The site on Prp, a ribosomal processing cysteine protease from Eubacteriales, poses a mixed chemical problem. Aromatic side chains on strands lie beside a helical surface carrying both lysines and acids, so a binder must cover nonpolar surface while accommodating charges of either sign.

Target sequence: MTKITYTEGGVIFSGHADNPIVCHAISAISQMVANYVADNNWGSVLLADGYLEIRDVNEKYCGNDLFKAMSKALEDIEEEYPGNVKIEYR

Starting nanobody: QVQLQESGGGLVQAGGSLRLSCTASGRTSRLALTGWFRQAPGKEREFVATVIRDDDRTDYADSVKGRFTISRDNAKNTVYLQMNSLKPEDTAVYYCAANHYPYTKLPEDFDYWGQGTQVTVSS

A model of the two together, with the target as the first chain:
């Protein structure tokens, strides 16, 4: 199961989904967003095995179209594969 | 693709109570955050309260903490704002708003807005 934890300054992706389709879909979305954030210096990215954290994103970016598109896509995946994804808020 | 409809506004005496409702229709499964903003004449739209879908986490403006309570009925796709101990300074048009990202208090981040409902608190 992949756990997606929203925070005031970003989002944390941890664990692995059993379904490889879900795992690849989340990986593509999370890496796209992380790269965009890093390339634009909007915040920081921490990457480790089974762990991706986007953090310290300024509030003026942290609700913009990029993060909204990410949230929509992650919600769609959760709805389609409810046992593979858990969305949390910290 | 999402429509928000407010109801429950009106005239109330200071110290009174009022409950606003915001009913969402359309593709509501993607709404991570629903909340209320208000705008008094000549003022900017200001944050009042938000609630996160599925986790029921709430946030409030300092000016309404302890007096207002936001809540959600998922079966009806409705978010409520219970307003107690109303003051004349609470007089405003109250707007329901919804968004696809769960952490914002900035009006410009919200994609969906209702038409507003007037709340008038007389002294």
């Amino acid at each position: 199961m992949t756990k997606i934890t929203y925070t005031e300054g970003g989002v944390i992706f941890s664990g692995h989904a059993d379904n490889p389709i879900v795992c690849h879909a989340i990986s593509a979305i999370s890496q796209m967003v992380a790269n965009y954030v890093a390339d634009n210096n909007w915040g920081s990215v921490l990457l480790a095995d089974g762990y991706l954290e986007i953090r310290d994103v300024n509030e003026k970016y942290c609700g913009n179209d990029l993060f909204k598109a990410m949230s929509k896509a992650l919600e769609d995946i959760e709805e389609e594969y409810p046992g593979n994804v858990k969305i949390e808020y910290r | 693709q999402v429509q928000l409809q407010e109801s429950g506004g009106g005239l109330v005496q200071a110290g009174g109570s009022l409950r606003l409702s915001c009913t969402a229709s359309g593709r509501t499964s993607r709404l991570a955050l629903t909340g209320w903003f208000r705008q008094a004449p000549g003022k900017e739209r200001e944050f009042v309260a938000t609630v996160i879908r599925d986790d029921d986490r709430t946030d409030y403006a300092d000016s309404v903490k302890g007096r207002f309570t936001i809540s959600r009925d998922n079966a009806k796709n409705t978010v409520y704002l219970q307003m107690n101990s109303l003051k004349p300074e609470d007089t405003a048009v109250y707007y329901c708003a919804a968004n696809h990202y769960p952490y914002t208090k900035l009006p410009e981040d919200f994609d969906y807005w209702g038409q507003g409902t007037q709340v008038t608190v007389s002294s």

Numbering is sequential along each chain, rather than by an antibody scheme. All structures and binding effects here are inferred by computation, not observed. Each variant edits the working design, the best nanobody so far, and is compared with it.

## Variant 1: N99I/D111V

N99I/D111V likely disfavors complex formation, and heavily. In CDR3, D111 forms a salt bridge with target K68, while N99 only grazes target G63 and K68. With both made nonpolar, the binder cannot be placed reliably. Leaving the lysine without its partner is a plausible cause, but the edits are not separated.

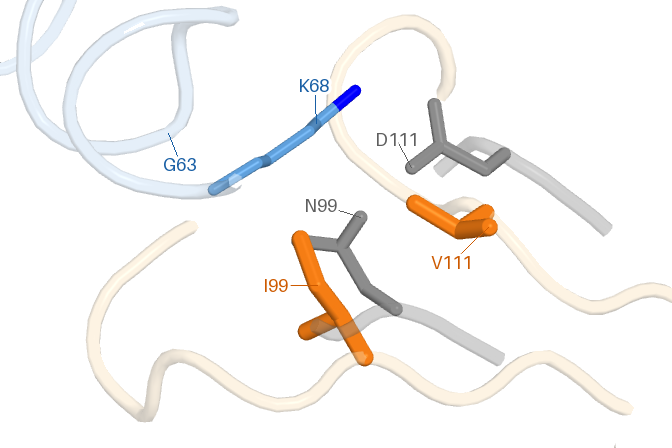
N99I/D111V near target G63 and K68, with old side chains gray, new ones orange and target residues blue. These views use one predicted model apiece and draw its polar contacts as dashes; the text counts only contacts that most of the models share.

## Variant 2: R57M

After R57M, the binder is predicted to hold the target about as tightly as the working design does. This CDR2 position trades a hydrogen bond to the backbone of target R90 for nonpolar contact with target Y89, while still touching R90. The exchange appears even, and R57 stays.

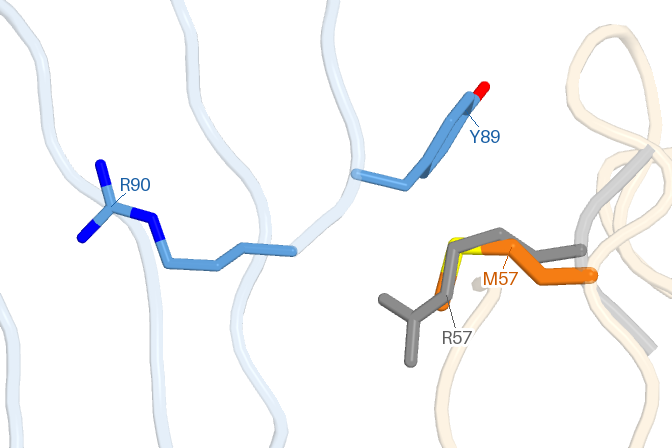
R57M beside target Y89 and R90.

## Variant 3: A32L

Checked in silico, A32L looks like an upgrade. Alanine in CDR1 makes no lasting contact, whereas leucine reaches target Y6 and E75, probably filling space between strand and helix. A32L enters the working design.

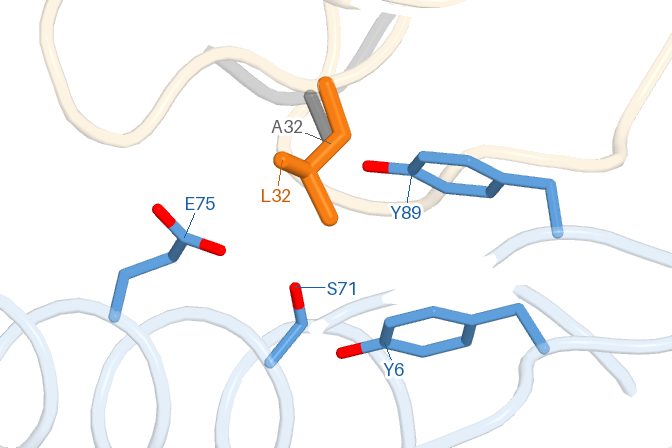
A32L with target Y6, S71, E75 and Y89.

## Variant 4: Y101S

Consider Y101S. Relative to the working design, predicted affinity is sharply lowered. The CDR3 tyrosine rests against target Y6, C62, G63 and F67; with serine, no dependable binding arrangement emerges. A small polar side chain presumably leaves this largely nonpolar pocket empty, so Y101 stays.

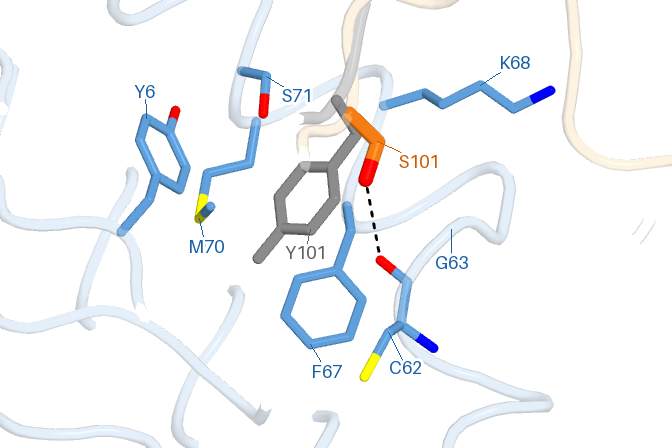
Y101S amid target Y6, C62, G63 and F67.

## Variant 5: D55E/Y103W/D111E

For D55E/Y103W/D111E, computed binding is much weaker than that of the working design. In CDR2, E55 still touches target Y89. In CDR3, W103 loses tyrosine's hydrogen bond to the backbone of target R90 and bonds to that of T7 instead. E111 pairs with target K72 rather than K68, and binder R30 shifts toward target E78 and I87. The interface rearranges too widely to blame one edit, and none is kept.

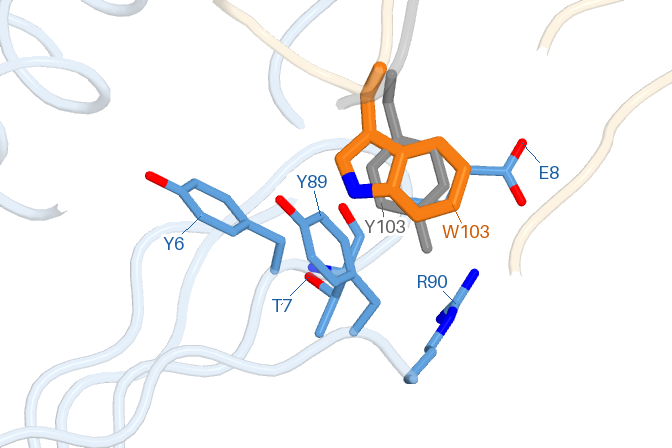
Y103W near target Y6, T7, E8, Y89 and R90.

## Variant 6: R53K

With R53K, modelled affinity will probably stay put. Lysine preserves this CDR2 position's salt bridge with target E75, suggesting that either positive side chain serves. The working design is unchanged.

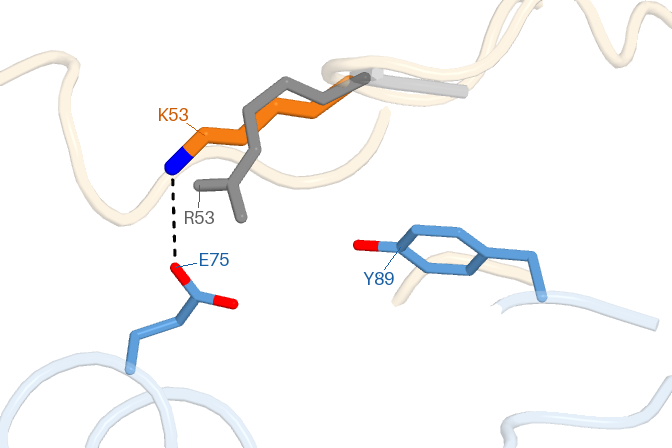
R53K beside target E75 and Y89.

## Variant 7: R30W/Y103W/D111A

R30W/Y103W/D111A is predicted to strongly disfavor complex formation. The edits remove the charges that pair CDR1's R30 with target D76 and D111 with target K68, along with Y103's hydroxyl. The resulting placement is too uncertain to reveal new contacts or apportion the loss, and the variant is dropped.

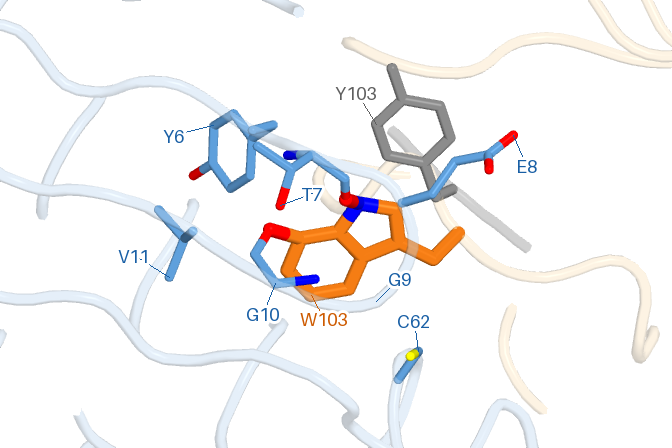
Y103W near target Y6, T7, E8 and G10.

## Variant 8: D56S/R57I/L106R

After D56S/R57I/L106R, the binder is expected to hold the target more tightly than the working design does. Position 56 in CDR2 has no persistent contact before or after. I57 gives up the hydrogen bond to target R90 and lies against target Y89. In CDR3, L106 only brushes target E59 and K60, but arginine hydrogen-bonds to the K60 backbone. Either new contact could help; all three edits are carried forward.

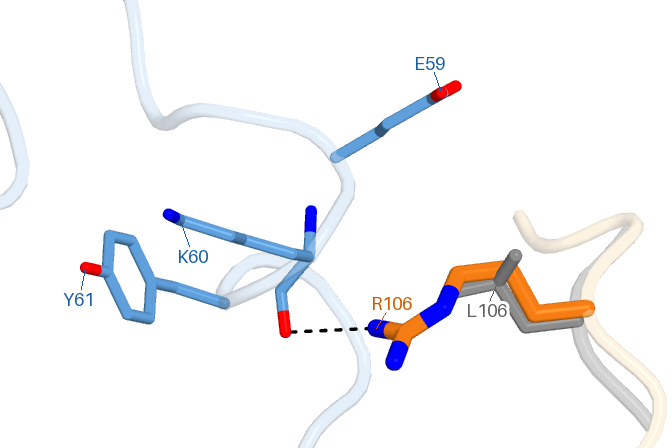
L106R beside target E59, K60 and Y61.

## Variant 9: Y101W

Y101W looks like an upgrade in silico. Tryptophan keeps tyrosine's contacts and extends to target G10, M70 and S71, suggesting that the larger ring fills the pocket more completely. Binder Y103 also gains a hydrogen bond to the backbone of target Y6, and binder S29 gains one to target E79. W101 joins the working design.

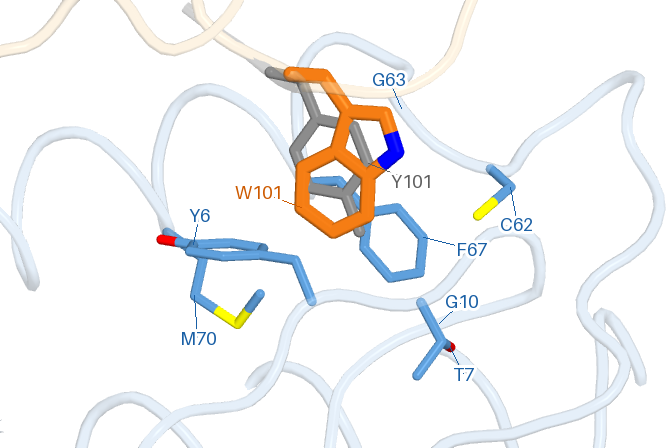
Y101W amid target Y6, G10, F67 and M70.

## Variant 10: R30N/S56L/D111Y

Consider R30N/S56L/D111Y. Predicted affinity falls far below that of the working design. Neutral residues replace the salt-bridge partners of target D76 and K68, and leucine adds bulk where serine skims target Y89. No trustworthy complex results. Lost charge pairing may be responsible, though no edit is isolated, and none is kept.

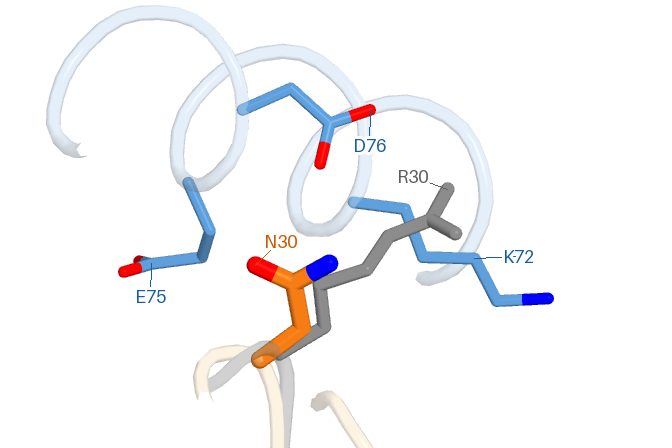
R30N, laid onto the earlier design's pose, near target K72, E75 and D76.

## Variant 11: I52V/W101Y

The modelled binding of I52V/W101Y is weaker than that of the working design. V52 in CDR2 retains isoleucine's contact with target Y89, but Y101 no longer reaches target G10, M70 or S71. This mirrors variant 9 and points toward the smaller ring as the cause. Both edits are set aside.

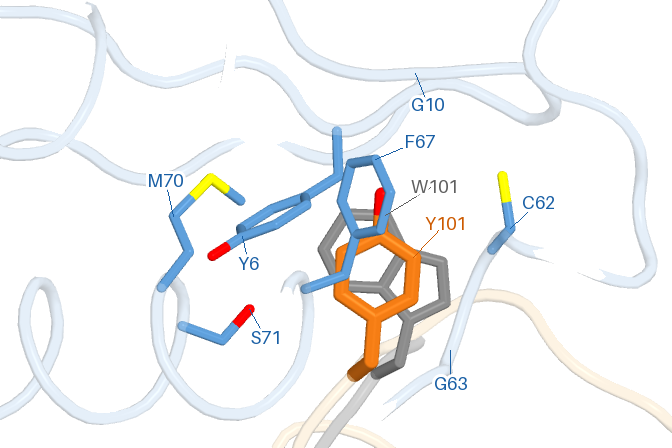
W101Y amid target Y6, G10, F67, M70 and S71.

## Variant 12: T104L

With T104L, predicted affinity will probably decrease steeply. Neither side chain at this CDR3 position makes sustained target contact, and although W101 loses touch with target G10, the contacts do not explain so large a drop. Threonine may support the loop's shape, and it stays.

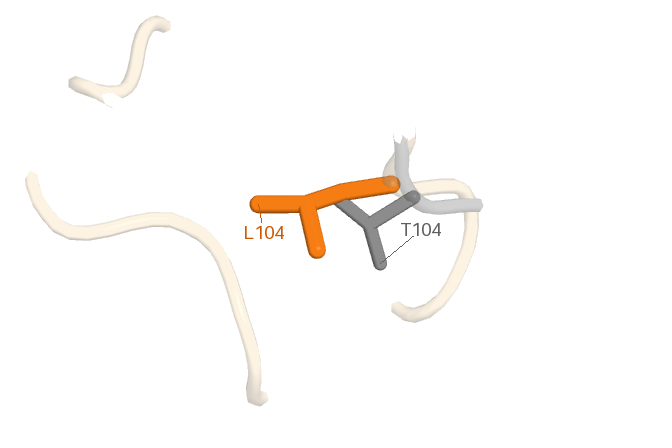
T104L, with no target residue close enough to be drawn.

## Variant 13: N99Q

N99Q likely disfavors complex formation in the model. N99 now hydrogen-bonds to target K68, which glutamine merely grazes. The extra methylene probably carries the amide out of position, so asparagine is retained.

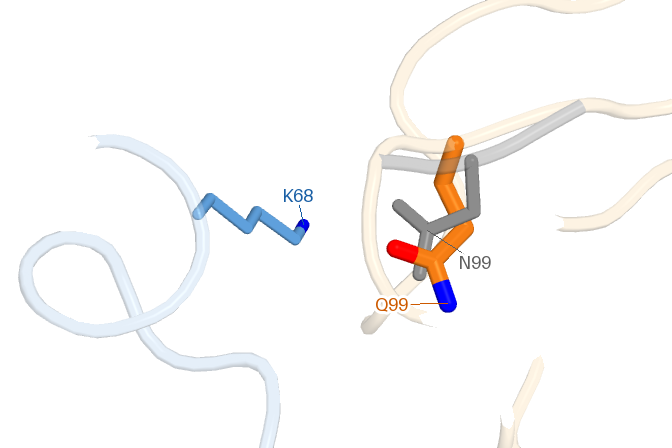
N99Q beside target K68.

## Variant 14: Y103I/D111E

After Y103I/D111E, the binder is predicted to hold the target far more loosely than the working design does. Y103 lies along target Y6, T7 and E8 and hydrogen-bonds to the backbone of Y6 and R90; isoleucine has neither its ring nor its hydroxyl. Glutamate lengthens the partner of target K68. No convincing placement is found, either edit could be responsible, and both are dropped.

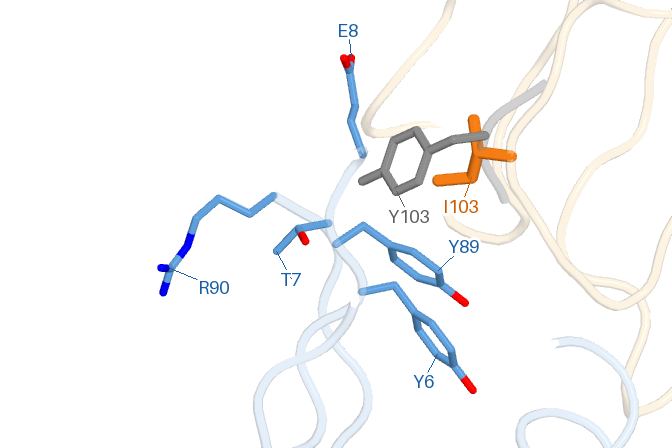
Y103I, laid onto the earlier design's pose, near target Y6, T7, E8 and R90.

## Variant 15: I52V/R53K

Checked in silico, I52V/R53K looks like an upgrade. V52 still touches target Y89, and K53 keeps the salt bridge to target E75 while losing arginine's other one to E78. Binder I57 gains contact with target R90. CDR2 may settle more comfortably, but the contacts offer no clear explanation. R53K alone was neutral earlier and I52V is never tested alone, so the gain is credited to the pair, which is carried forward.

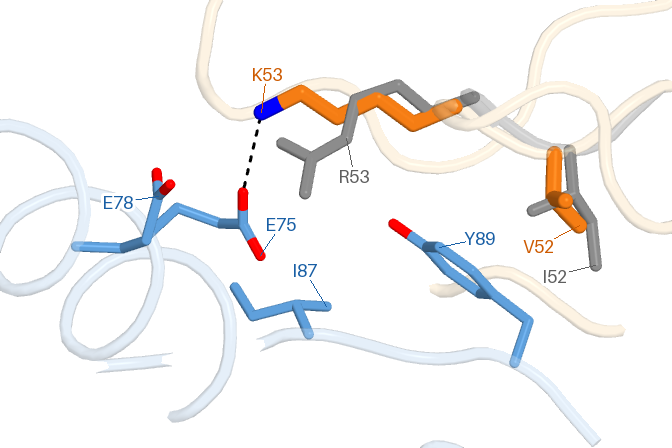
I52V/R53K near target E75, E78, I87 and Y89.

## Variant 16: S29K/R30K/N99Q

Consider S29K/R30K/N99Q. Relative to the working design, computed affinity is lowered. In CDR1, K29 adds a salt bridge with target E79 and K30 preserves the one with D76, but Q99 again loses the hydrogen bond to target K68. Since N99Q was unfavorable alone, it may account for the decline, leaving the lysines' value unresolved. None is kept.

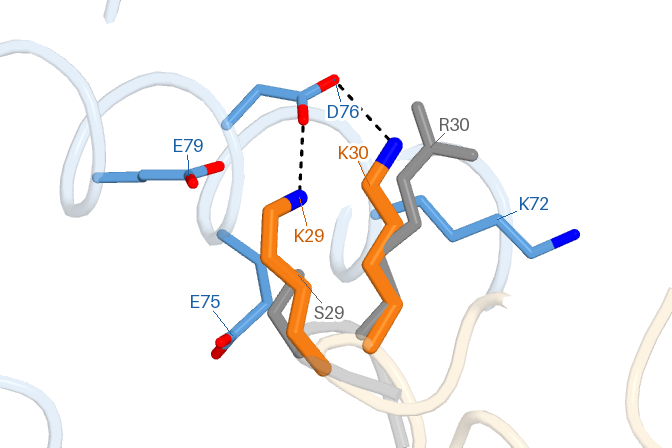
S29K/R30K near target K72, E75, D76 and E79.

## Variant 17: L32F

The predicted binding of L32F is on par with that of the working design. Phenylalanine keeps leucine's contacts and adds target S71 and Y89, while binder W101 loses target G10. The space seems to accept either hydrophobic side chain without rewarding extra bulk, so L32 stays.

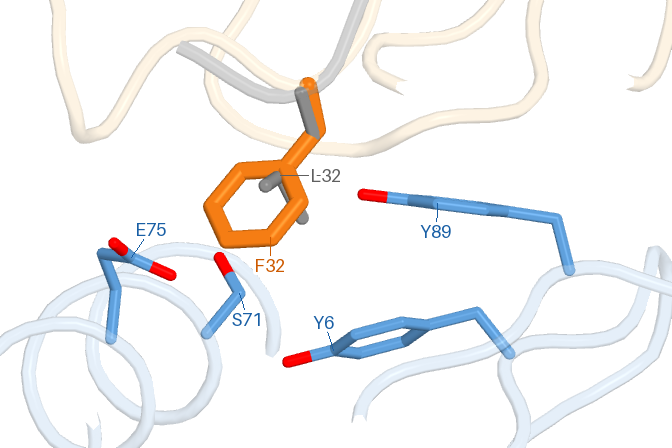
L32F with target Y6, S71, E75 and Y89.

## Variant 18: K53V

With K53V, modelled affinity will probably decrease. Valine touches target Y89 but forfeits the salt bridge with target E75, and binder W101 loses target G10. Given that arginine and lysine both serve here, positive charge seems the important feature. K53 stays.

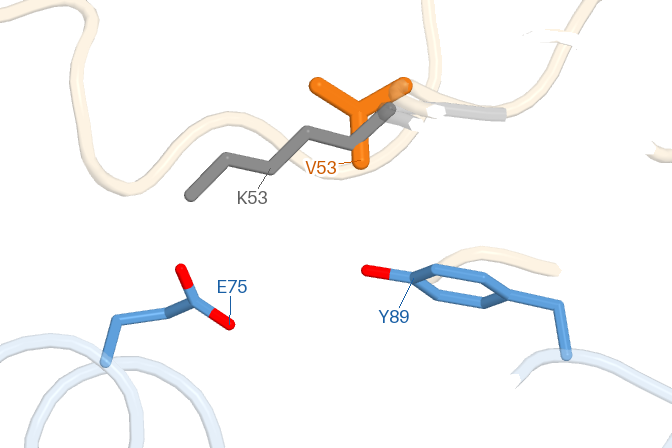
K53V beside target E75 and Y89.

## The resulting design

The best design is variant 15, which carries A32L/I52V/R53K/D56S/R57I/Y101W/L106R. It is predicted to bind far better than the starting nanobody, with a confidently modelled interface, although R106's contact with target K60 does not persist there.

Final sequence: QVQLQESGGGLVQAGGSLRLSCTASGRTSRLLLTGWFRQAPGKEREFVATVVKDDSITDYADSVKGRFTISRDNAKNTVYLQMNSLKPEDTAVYYCAANHWPYTKRPEDFDYWGQGTQVTVSS

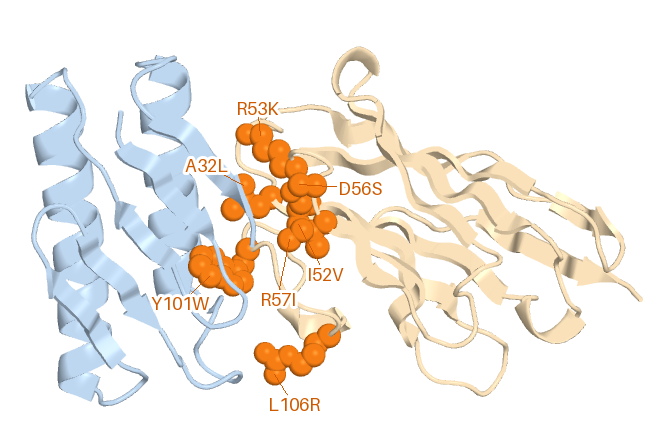
The final complex, with the target pale blue, the binder pale orange and side chains that differ from the start as orange spheres.

## What the target wants

The predictions favor a large aromatic at binder position 101, filling the pocket around target Y6, F67 and M70: tryptophan outperforms tyrosine, and serine fares badly. They also favor leucine or phenylalanine at 32, against target Y6 and E75. Binder V52, I57 and P102 provide nonpolar cover for target Y89, while Y103 supplies a ring and backbone hydrogen bonds alongside.

On the helical surface, the predictions favor complementary polar groups: a positive residue at binder 53 for target E75, and asparagine at 99 for target K68. Binder R30 and D111 form salt bridges with target D76 and K68. Every variant altering R30, Y103 or D111 fares worse, though always with other edits present, so keeping them is prudent rather than individually established.

The changes to avoid are shrinking 101, removing the charge at 53, lengthening 99 and putting leucine at 104, which is predicted to be costly even though that position makes no lasting contact with the target.